# Tuning a nanobody against the cyclin-dependent kinases regulatory subunit

The starting design was a nanobody of 120 residues that lay across the strands and neighbouring loops of its target, the cyclin-dependent kinases regulatory subunit. All structures and outcomes described here were computed, and none has been tested in the laboratory.

Target sequence: MAHKQIYYSDKYDDEEFEYRHVMLPKDIAKLVPKTHLLSESEWRNLGVQQSQGWVHYMIHEPEPHILLFRRPLPKKPEK

Starting nanobody: EVQLLESGGGEVQPGGSLRLSCAASGFTFRRYFMSWYRQAPGKQREWVSVILLGGGTLYAESVKGRFTISRDNAKNTLYLQMSSLRAEDTAVYYCAKKDSSGDTSSEYYWGQGTLVTVKP

Residues are numbered sequentially along each chain, not by an antibody scheme. The nanobody's CDR2 covered the strands, with Leu52 against the target's Leu68, Leu53 against its Tyr19, and Leu58 against its His21 and Ile66.

The other contacts centred on one target loop. The nanobody's Phe33 rested on that loop's Met58, Val50 met its His60, and framework residue Trp47 lay against its His60, Pro62 and Glu63. From CDR3, Lys98 and Tyr108 both reached the target's Glu61. Each round mutated the working design, meaning the best design found so far.

## CDR3 and the target surface around Ile59

The first round changed Asp103 to Pro in CDR3, where the aspartate had no lasting contact with the target. Predicted binding improved, and the mutation was kept. The proline only grazed the target's Leu37 and Ile59, so the benefit may have come from removing a charge beside these hydrophobic residues.

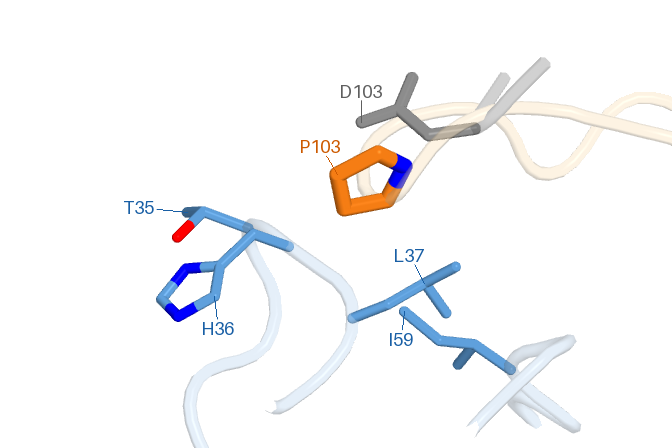
Asp103 to Pro near target Leu37 and Ile59, with the old binder overlaid on the new pose, the old side chain gray, the new one orange and target residues blue. Throughout, dashed lines are the polar contacts of just the one model drawn; some don't hold up in repeat predictions, and the text doesn't count them.

Round two combined Ser100 to Thr, Pro103 to Gly and Glu107 to Thr. Of these CDR3 residues, only the proline had been touching the target, and lightly. The variant came out ahead in the prediction and became the working design.

Gly103 formed backbone hydrogen bonds with the backbone of target Tyr57 and Ile59, and neighbouring Thr104 settled against target Leu37. Thr100 brushed target Met58, while Thr107 found no partner. Backbone pairing is a plausible source of the gain, although no mutation was tested alone.

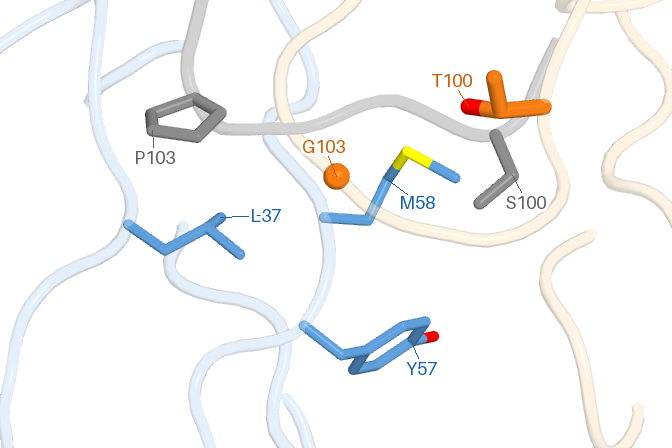
Pro103 to Gly and Ser100 to Thr near target Leu37, Tyr57 and Met58, with the old binder overlaid on the new pose.

## CDR2 and CDR3 across the strands and the adjoining loop

Round three changed Gly55 to Trp and Leu58 to Val in CDR2, and Gly102 to Tyr and Tyr108 to Lys in CDR3. Gly55 had skimmed the target's Tyr12, and Gly102 its Tyr57 and Met58. Leu58 had leaned on target His21 and Ile66, and Tyr108 had hydrogen-bonded to target Glu61.

Computed binding went down sharply, and the set was dropped. The nanobody could no longer be placed reliably, so contacts offered no explanation. Large rings replacing glycines close to the target may simply have lacked room.

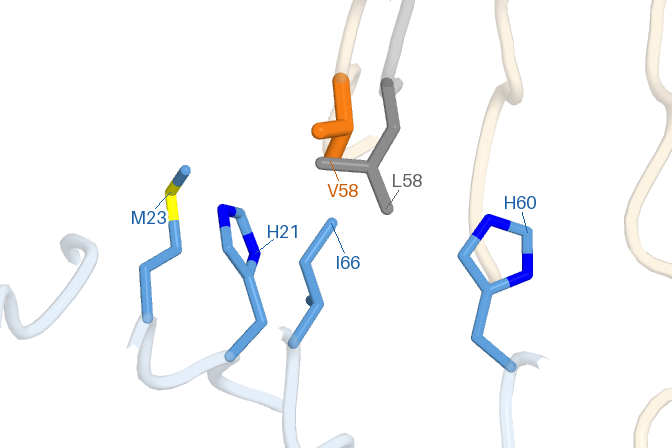
The nanobody's Leu58 to Val, with target His21, Met23, His60 and Ile66.

In round four, Leu53 to Tyr came with Lys98 to Arg, Gly102 to Ser and Gly103 to Pro. Leu53 had touched target Tyr19. Lys98 had lain against the target's Met58, hydrogen-bonded to its Ile59 backbone and formed a salt bridge with its Glu61. Gly102 had made only light contact, while Gly103 supplied the backbone pairing. Predicted affinity increased, and all four mutations were carried forward.

Tyr53 spanned the target's Tyr19, Tyr57 and Met58, a patch well suited to an aromatic ring. Pro103 kept the backbone bond to target Ile59 and pressed against target Leu37 and Met58. The nanobody's Leu58 gained contact with target His60, and Thr100 with target Met58. Arg98 preserved the lysine's contacts except the salt bridge, and Tyr108 also let go of target Glu61. Broader packing probably outweighed those polar losses, though the credit belongs to the set.

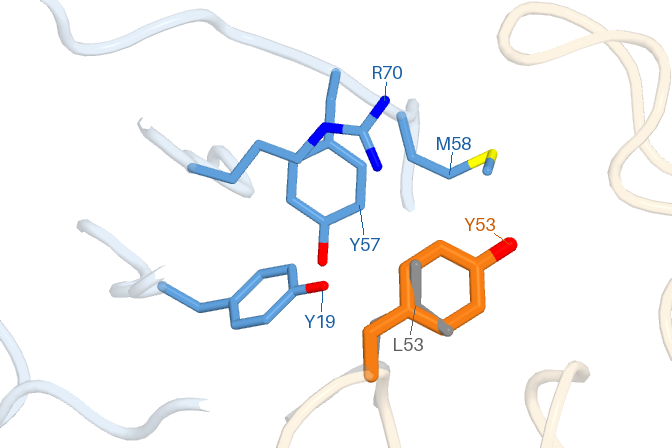
Leu53 to Tyr, with target Tyr19, Tyr57, Met58 and Arg70.

Round five tried Leu52 to Trp alone, at the CDR2 position resting on target Leu68. This was predicted to destabilize the complex severely, so leucine stayed. No dependable binding arrangement emerged. The much larger indole probably did not fit the space that leucine filled.

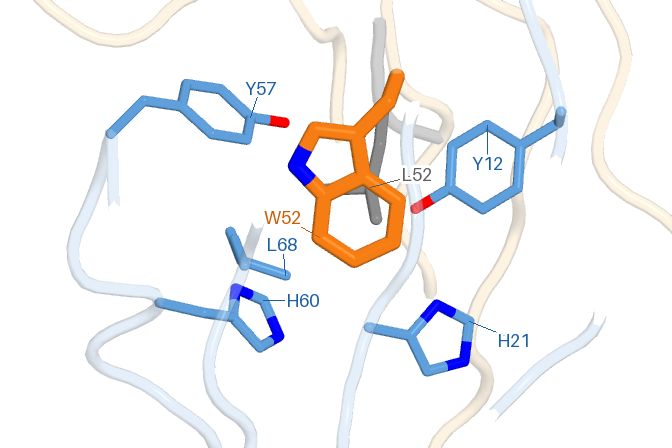
Leu52 to Trp, with target residues including Tyr57, His60 and Leu68.

Round six made three CDR2 mutations: Tyr53 to Gln, Gly56 to Val and Leu58 to Ser. Tyr53 had covered the target's Tyr19, Tyr57 and Met58, Gly56 had grazed its Tyr12, and Leu58 had met its His21, His60 and Ile66. The variant fell far behind in the prediction and was discarded. Its position on the target was uncertain. Replacing two packing side chains with smaller polar ones could account for the loss, as could crowding at position 56.

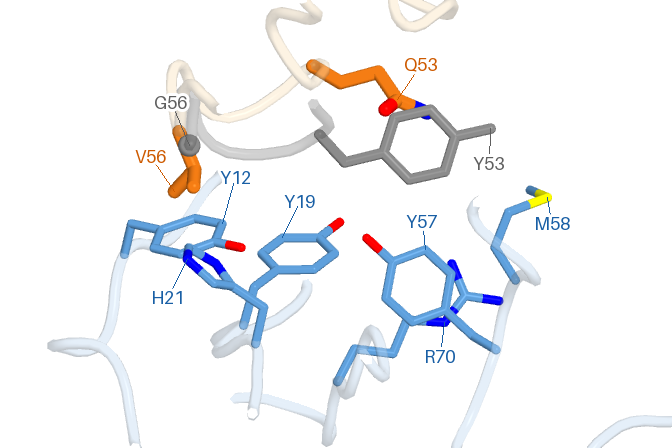
Tyr53 to Gln and Gly56 to Val, overlaid on the earlier design's pose, near target Tyr12, Tyr19, Tyr57 and Met58.

## CDR1, CDR2 and the target's acidic loop

Round seven changed Phe29 to Leu in CDR1, where the phenylalanine had made no consistent target contact. Computed binding went up, and the mutation joined the working design. Leu29 did not engage the target either, but its neighbour Arg30 gained a salt bridge with target Glu15. The smaller side chain may have let CDR1 shift and present the arginine to this acidic loop.

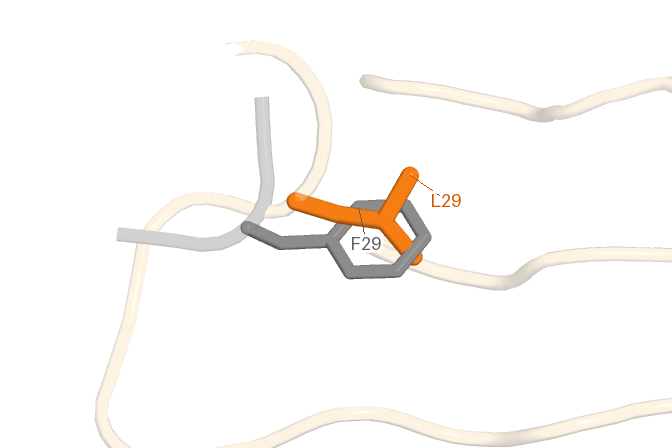
Phe29 to Leu, with no target residue near enough to be drawn.

Next came Gly54 to Asn in CDR2. The glycine had sat just within reach of the target's Tyr12, Asp13, Asp14 and Tyr19. Predicted binding was greatly reduced, and glycine was retained. Asn54 made contact with target Tyr19, but Arg30 lost its salt bridge and Tyr53 lost target Met58. A side chain in this tight spot seems to have displaced more useful contacts.

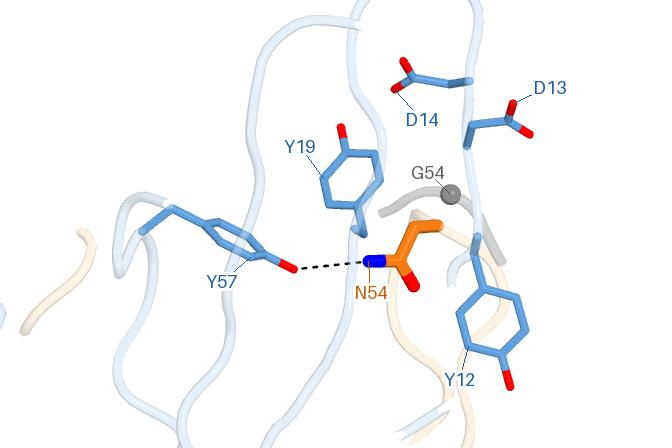
Gly54 to Asn, with target Tyr12, Asp13, Asp14, Tyr19 and Tyr57.

## CDR2 from the target's His60 to its Tyr12

Round nine tested Val50 to Asn, where the valine had rested against target His60. Predicted affinity decreased steeply, and the mutation was rejected. Asn50 hydrogen-bonded to the same histidine, while Thr104 in CDR3 lost contact with target Thr35. Burying an amide costs its interactions with water, and the new bond probably repaid neither that cost nor the lost packing.

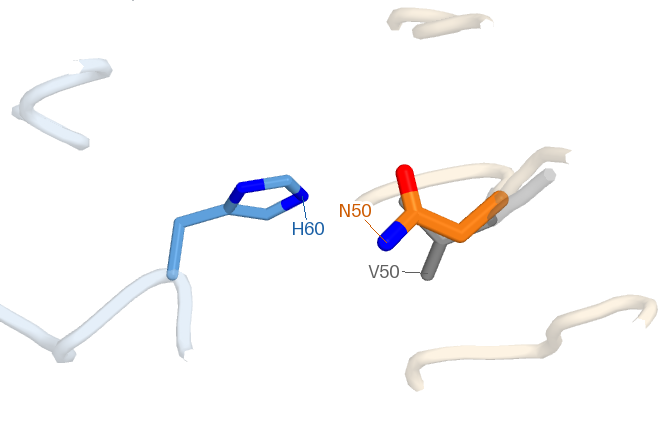
Val50 to Asn beside target His60.

Leu52 to Val, Tyr53 to Lys and Gly56 to Ile made up round ten. The old residues had touched the target at Leu68, the patch around Tyr19 and, faintly, Tyr12. Computed binding dropped a long way, leaving the working design as it was.

Val52 no longer reached target Leu68, and Lys53 put a positive charge near the target's Arg70. Ile56 did nestle against target Tyr12 and His21, but this apparently could not offset the lost packing and likely repulsion.

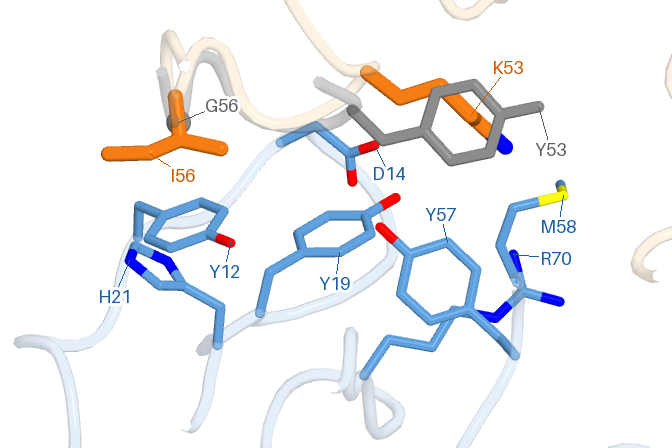
Tyr53 to Lys and Gly56 to Ile, with target residues including Tyr12, Tyr19, His21 and Arg70.

Round eleven tried Gly54 to His, at the glycine lying close to the target's acidic loop and Tyr19. The prediction put it far behind, and it was not kept. His54 leaned on target Asp13, but the Arg30 salt bridge disappeared, Leu52 left target Leu68 and Tyr53 left target Met58. Asparagine and histidine had now caused overlapping losses, which strengthened the inference that this position has little room for a side chain.

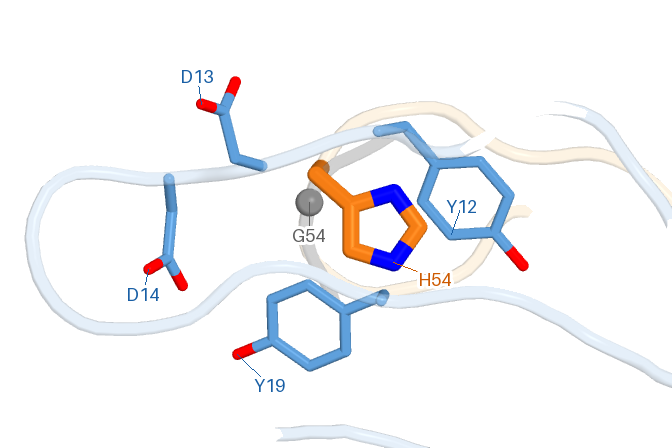
Gly54 to His, with target Tyr12, Asp13, Asp14 and Tyr19.

## Around the target's Leu37 and Met58

Round twelve changed Thr104 to Leu in CDR3. The threonine had lain against the target's Thr35, His36, Leu37 and Ile59. Predicted binding was essentially unchanged, and the working design kept threonine. Leucine held the same partners except Ile59, which suggests that the threonine's hydroxyl was not essential and that extra hydrophobic bulk added little.

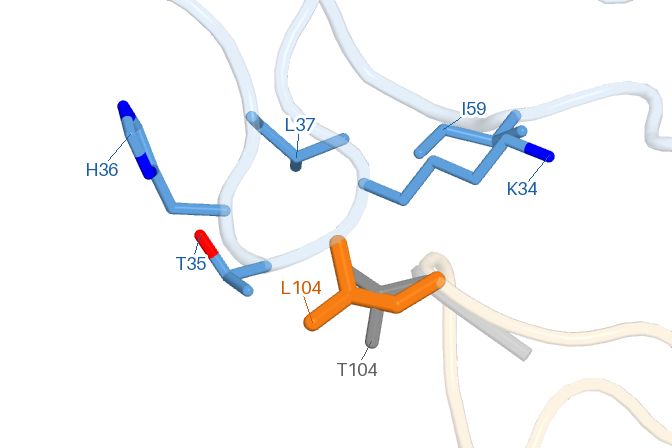
Thr104 to Leu, with target Lys34, Thr35, His36, Leu37 and Ile59.

Round thirteen combined Arg98 to Phe, Ser102 to Leu and Pro103 to Leu. Arg98 and Pro103 had each touched target Met58 and bonded to the backbone of target Ile59, with the proline also meeting target Leu37. Ser102 had merely brushed the methionine. The set was predicted to destabilize the complex strongly and was abandoned.

Phe98 made only glancing contact with target Met58, and neither leucine found a steady partner. The Arg30 salt bridge went too, as did the contacts of Tyr53 with target Met58 and Thr104 with target His36. Losing the bonds to the target's backbone probably loosened the wider interface.

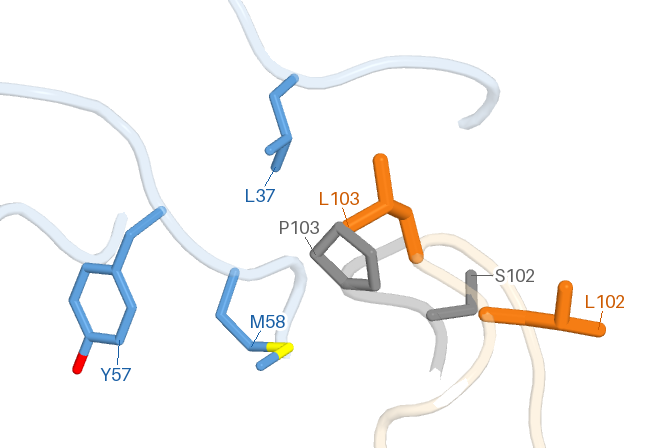
Pro103 to Leu and Ser102 to Leu, with target Leu37, Tyr57 and Met58.

In round fourteen, Val50 to Gln, Gly56 to Val and Thr57 to Ser in CDR2 accompanied Pro103 to Phe. Val50 had met the target's His60, Gly56 and Thr57 had skimmed its Tyr12 and His21 respectively, and Pro103 had engaged its Leu37, Met58 and Ile59. Predicted affinity fell heavily, and none was adopted. With no trustworthy model of the complex, the cause stayed open, although an amide at position 50 had already fared poorly alone.

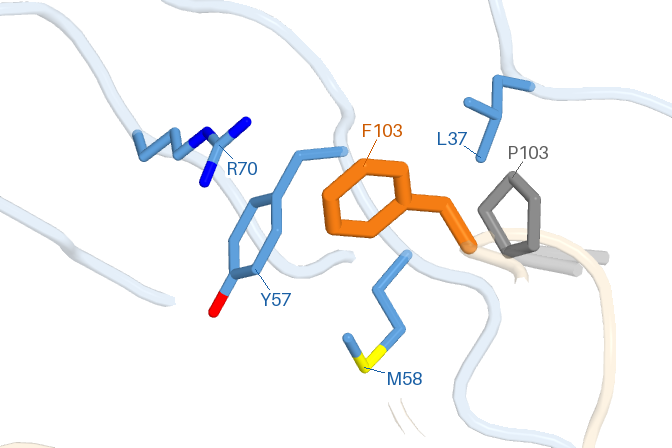
Pro103 to Phe, with target Leu37, Tyr57, Met58 and Arg70.

Round fifteen introduced Leu52 to Tyr, Tyr53 to Phe and Pro103 to Leu, replacing residues that had contacted the target at Leu68, around Tyr19 and around Leu37. Computed binding was far weaker, and the working design stood. Again the nanobody had no clear placement. A ring at position 52 may have crowded the interface, as suspected for tryptophan, but the three effects could not be separated.

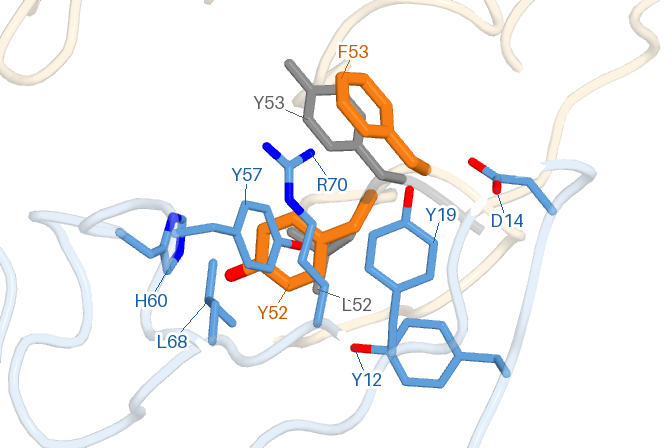
Tyr53 to Phe and Leu52 to Tyr, overlaid on the earlier design's pose, near target Tyr19, Tyr57 and Leu68.

## The nanobody's Arg98 and the target backbone

Round sixteen changed only Arg98 to Met. The arginine had rested along target Met58 while hydrogen-bonding to the backbone of target Ile59. Predicted binding was much reduced, so arginine remained. The variant could not be positioned with confidence. Methionine is long and flexible too, but its side chain cannot donate a hydrogen bond, which may have been the critical difference.

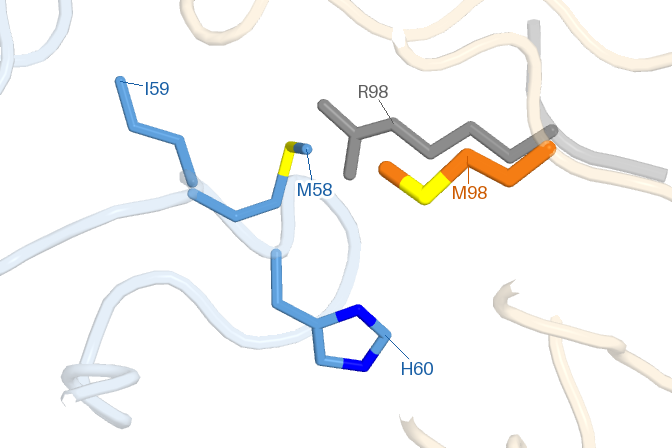
Arg98 to Met, with target Met58, Ile59 and His60.

Round seventeen tried Arg98 to Trp, replacing the same packing and hydrogen-bonding residue. It came out far behind in the prediction and was set aside. Trp98 spread over the target's Met58, Ile59 and His60 but made no backbone hydrogen bond. Arg30 also lost its salt bridge, and Tyr53 its contact with target Met58. Added bulk apparently could not replace a well-placed, positively charged donor.

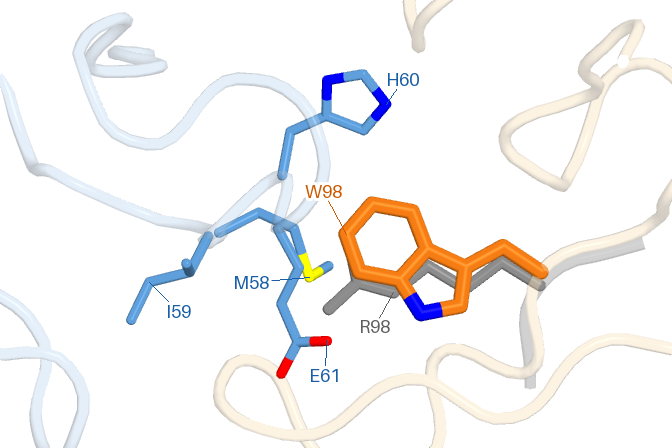
Arg98 to Trp, with target Met58, Ile59, His60 and Glu61.

## The whole interface

The best design was the one reached in round seven, with predicted binding far better than at the start. It carried Phe29 to Leu, Leu53 to Tyr, Lys98 to Arg, Ser100 to Thr, Gly102 to Ser, Asp103 to Pro and Glu107 to Thr.

Final nanobody: EVQLLESGGGEVQPGGSLRLSCAASGFTLRRYFMSWYRQAPGKQREWVSVILYGGGTLYAESVKGRFTISRDNAKNTLYLQMSSLRAEDTAVYYCAKRDTSSPTSSTYYWGQGTLVTVKP

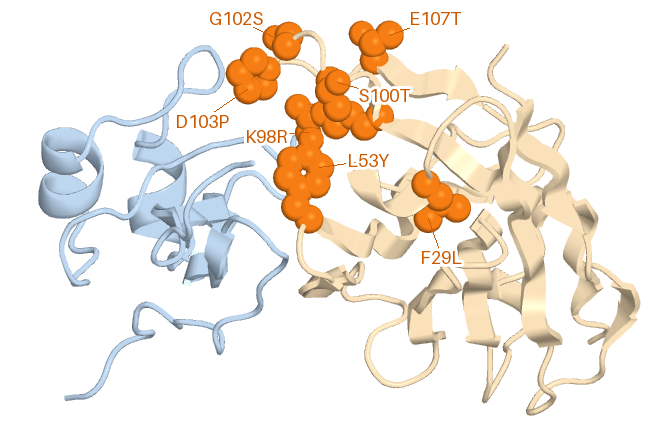
The final complex, with the target pale blue, the nanobody pale orange and side chains that differ from the start as orange spheres.

In this confidently modelled interface, the nanobody's Phe33, Tyr53, Arg98 and Pro103 surrounded the target's Met58. The predictions favored pairing that packing with hydrogen bonds to the backbone of target Ile59, supplied by a long basic side chain at binder position 98 and the backbone of proline or glycine at 103. Position 104 accepted threonine or leucine.

In CDR2, they favored aliphatic side chains of moderate size at 50, 52 and 58, tyrosine at 53 and glycine at 54. Leucine at 29 seemed to help Arg30 reach target Glu15. The nanobody's Phe33 and Trp47 also carried contacts, but were never varied.

The predictions disfavored an amide at binder position 50, large rings at 52, added bulk at 54 and hydrophobic replacements at 98. A positive charge at 53, near target Arg70, also looked unsuitable, though it was tried only in combination. Several variants gained a local contact yet lost predicted affinity, so a new contact is best judged alongside what it displaces.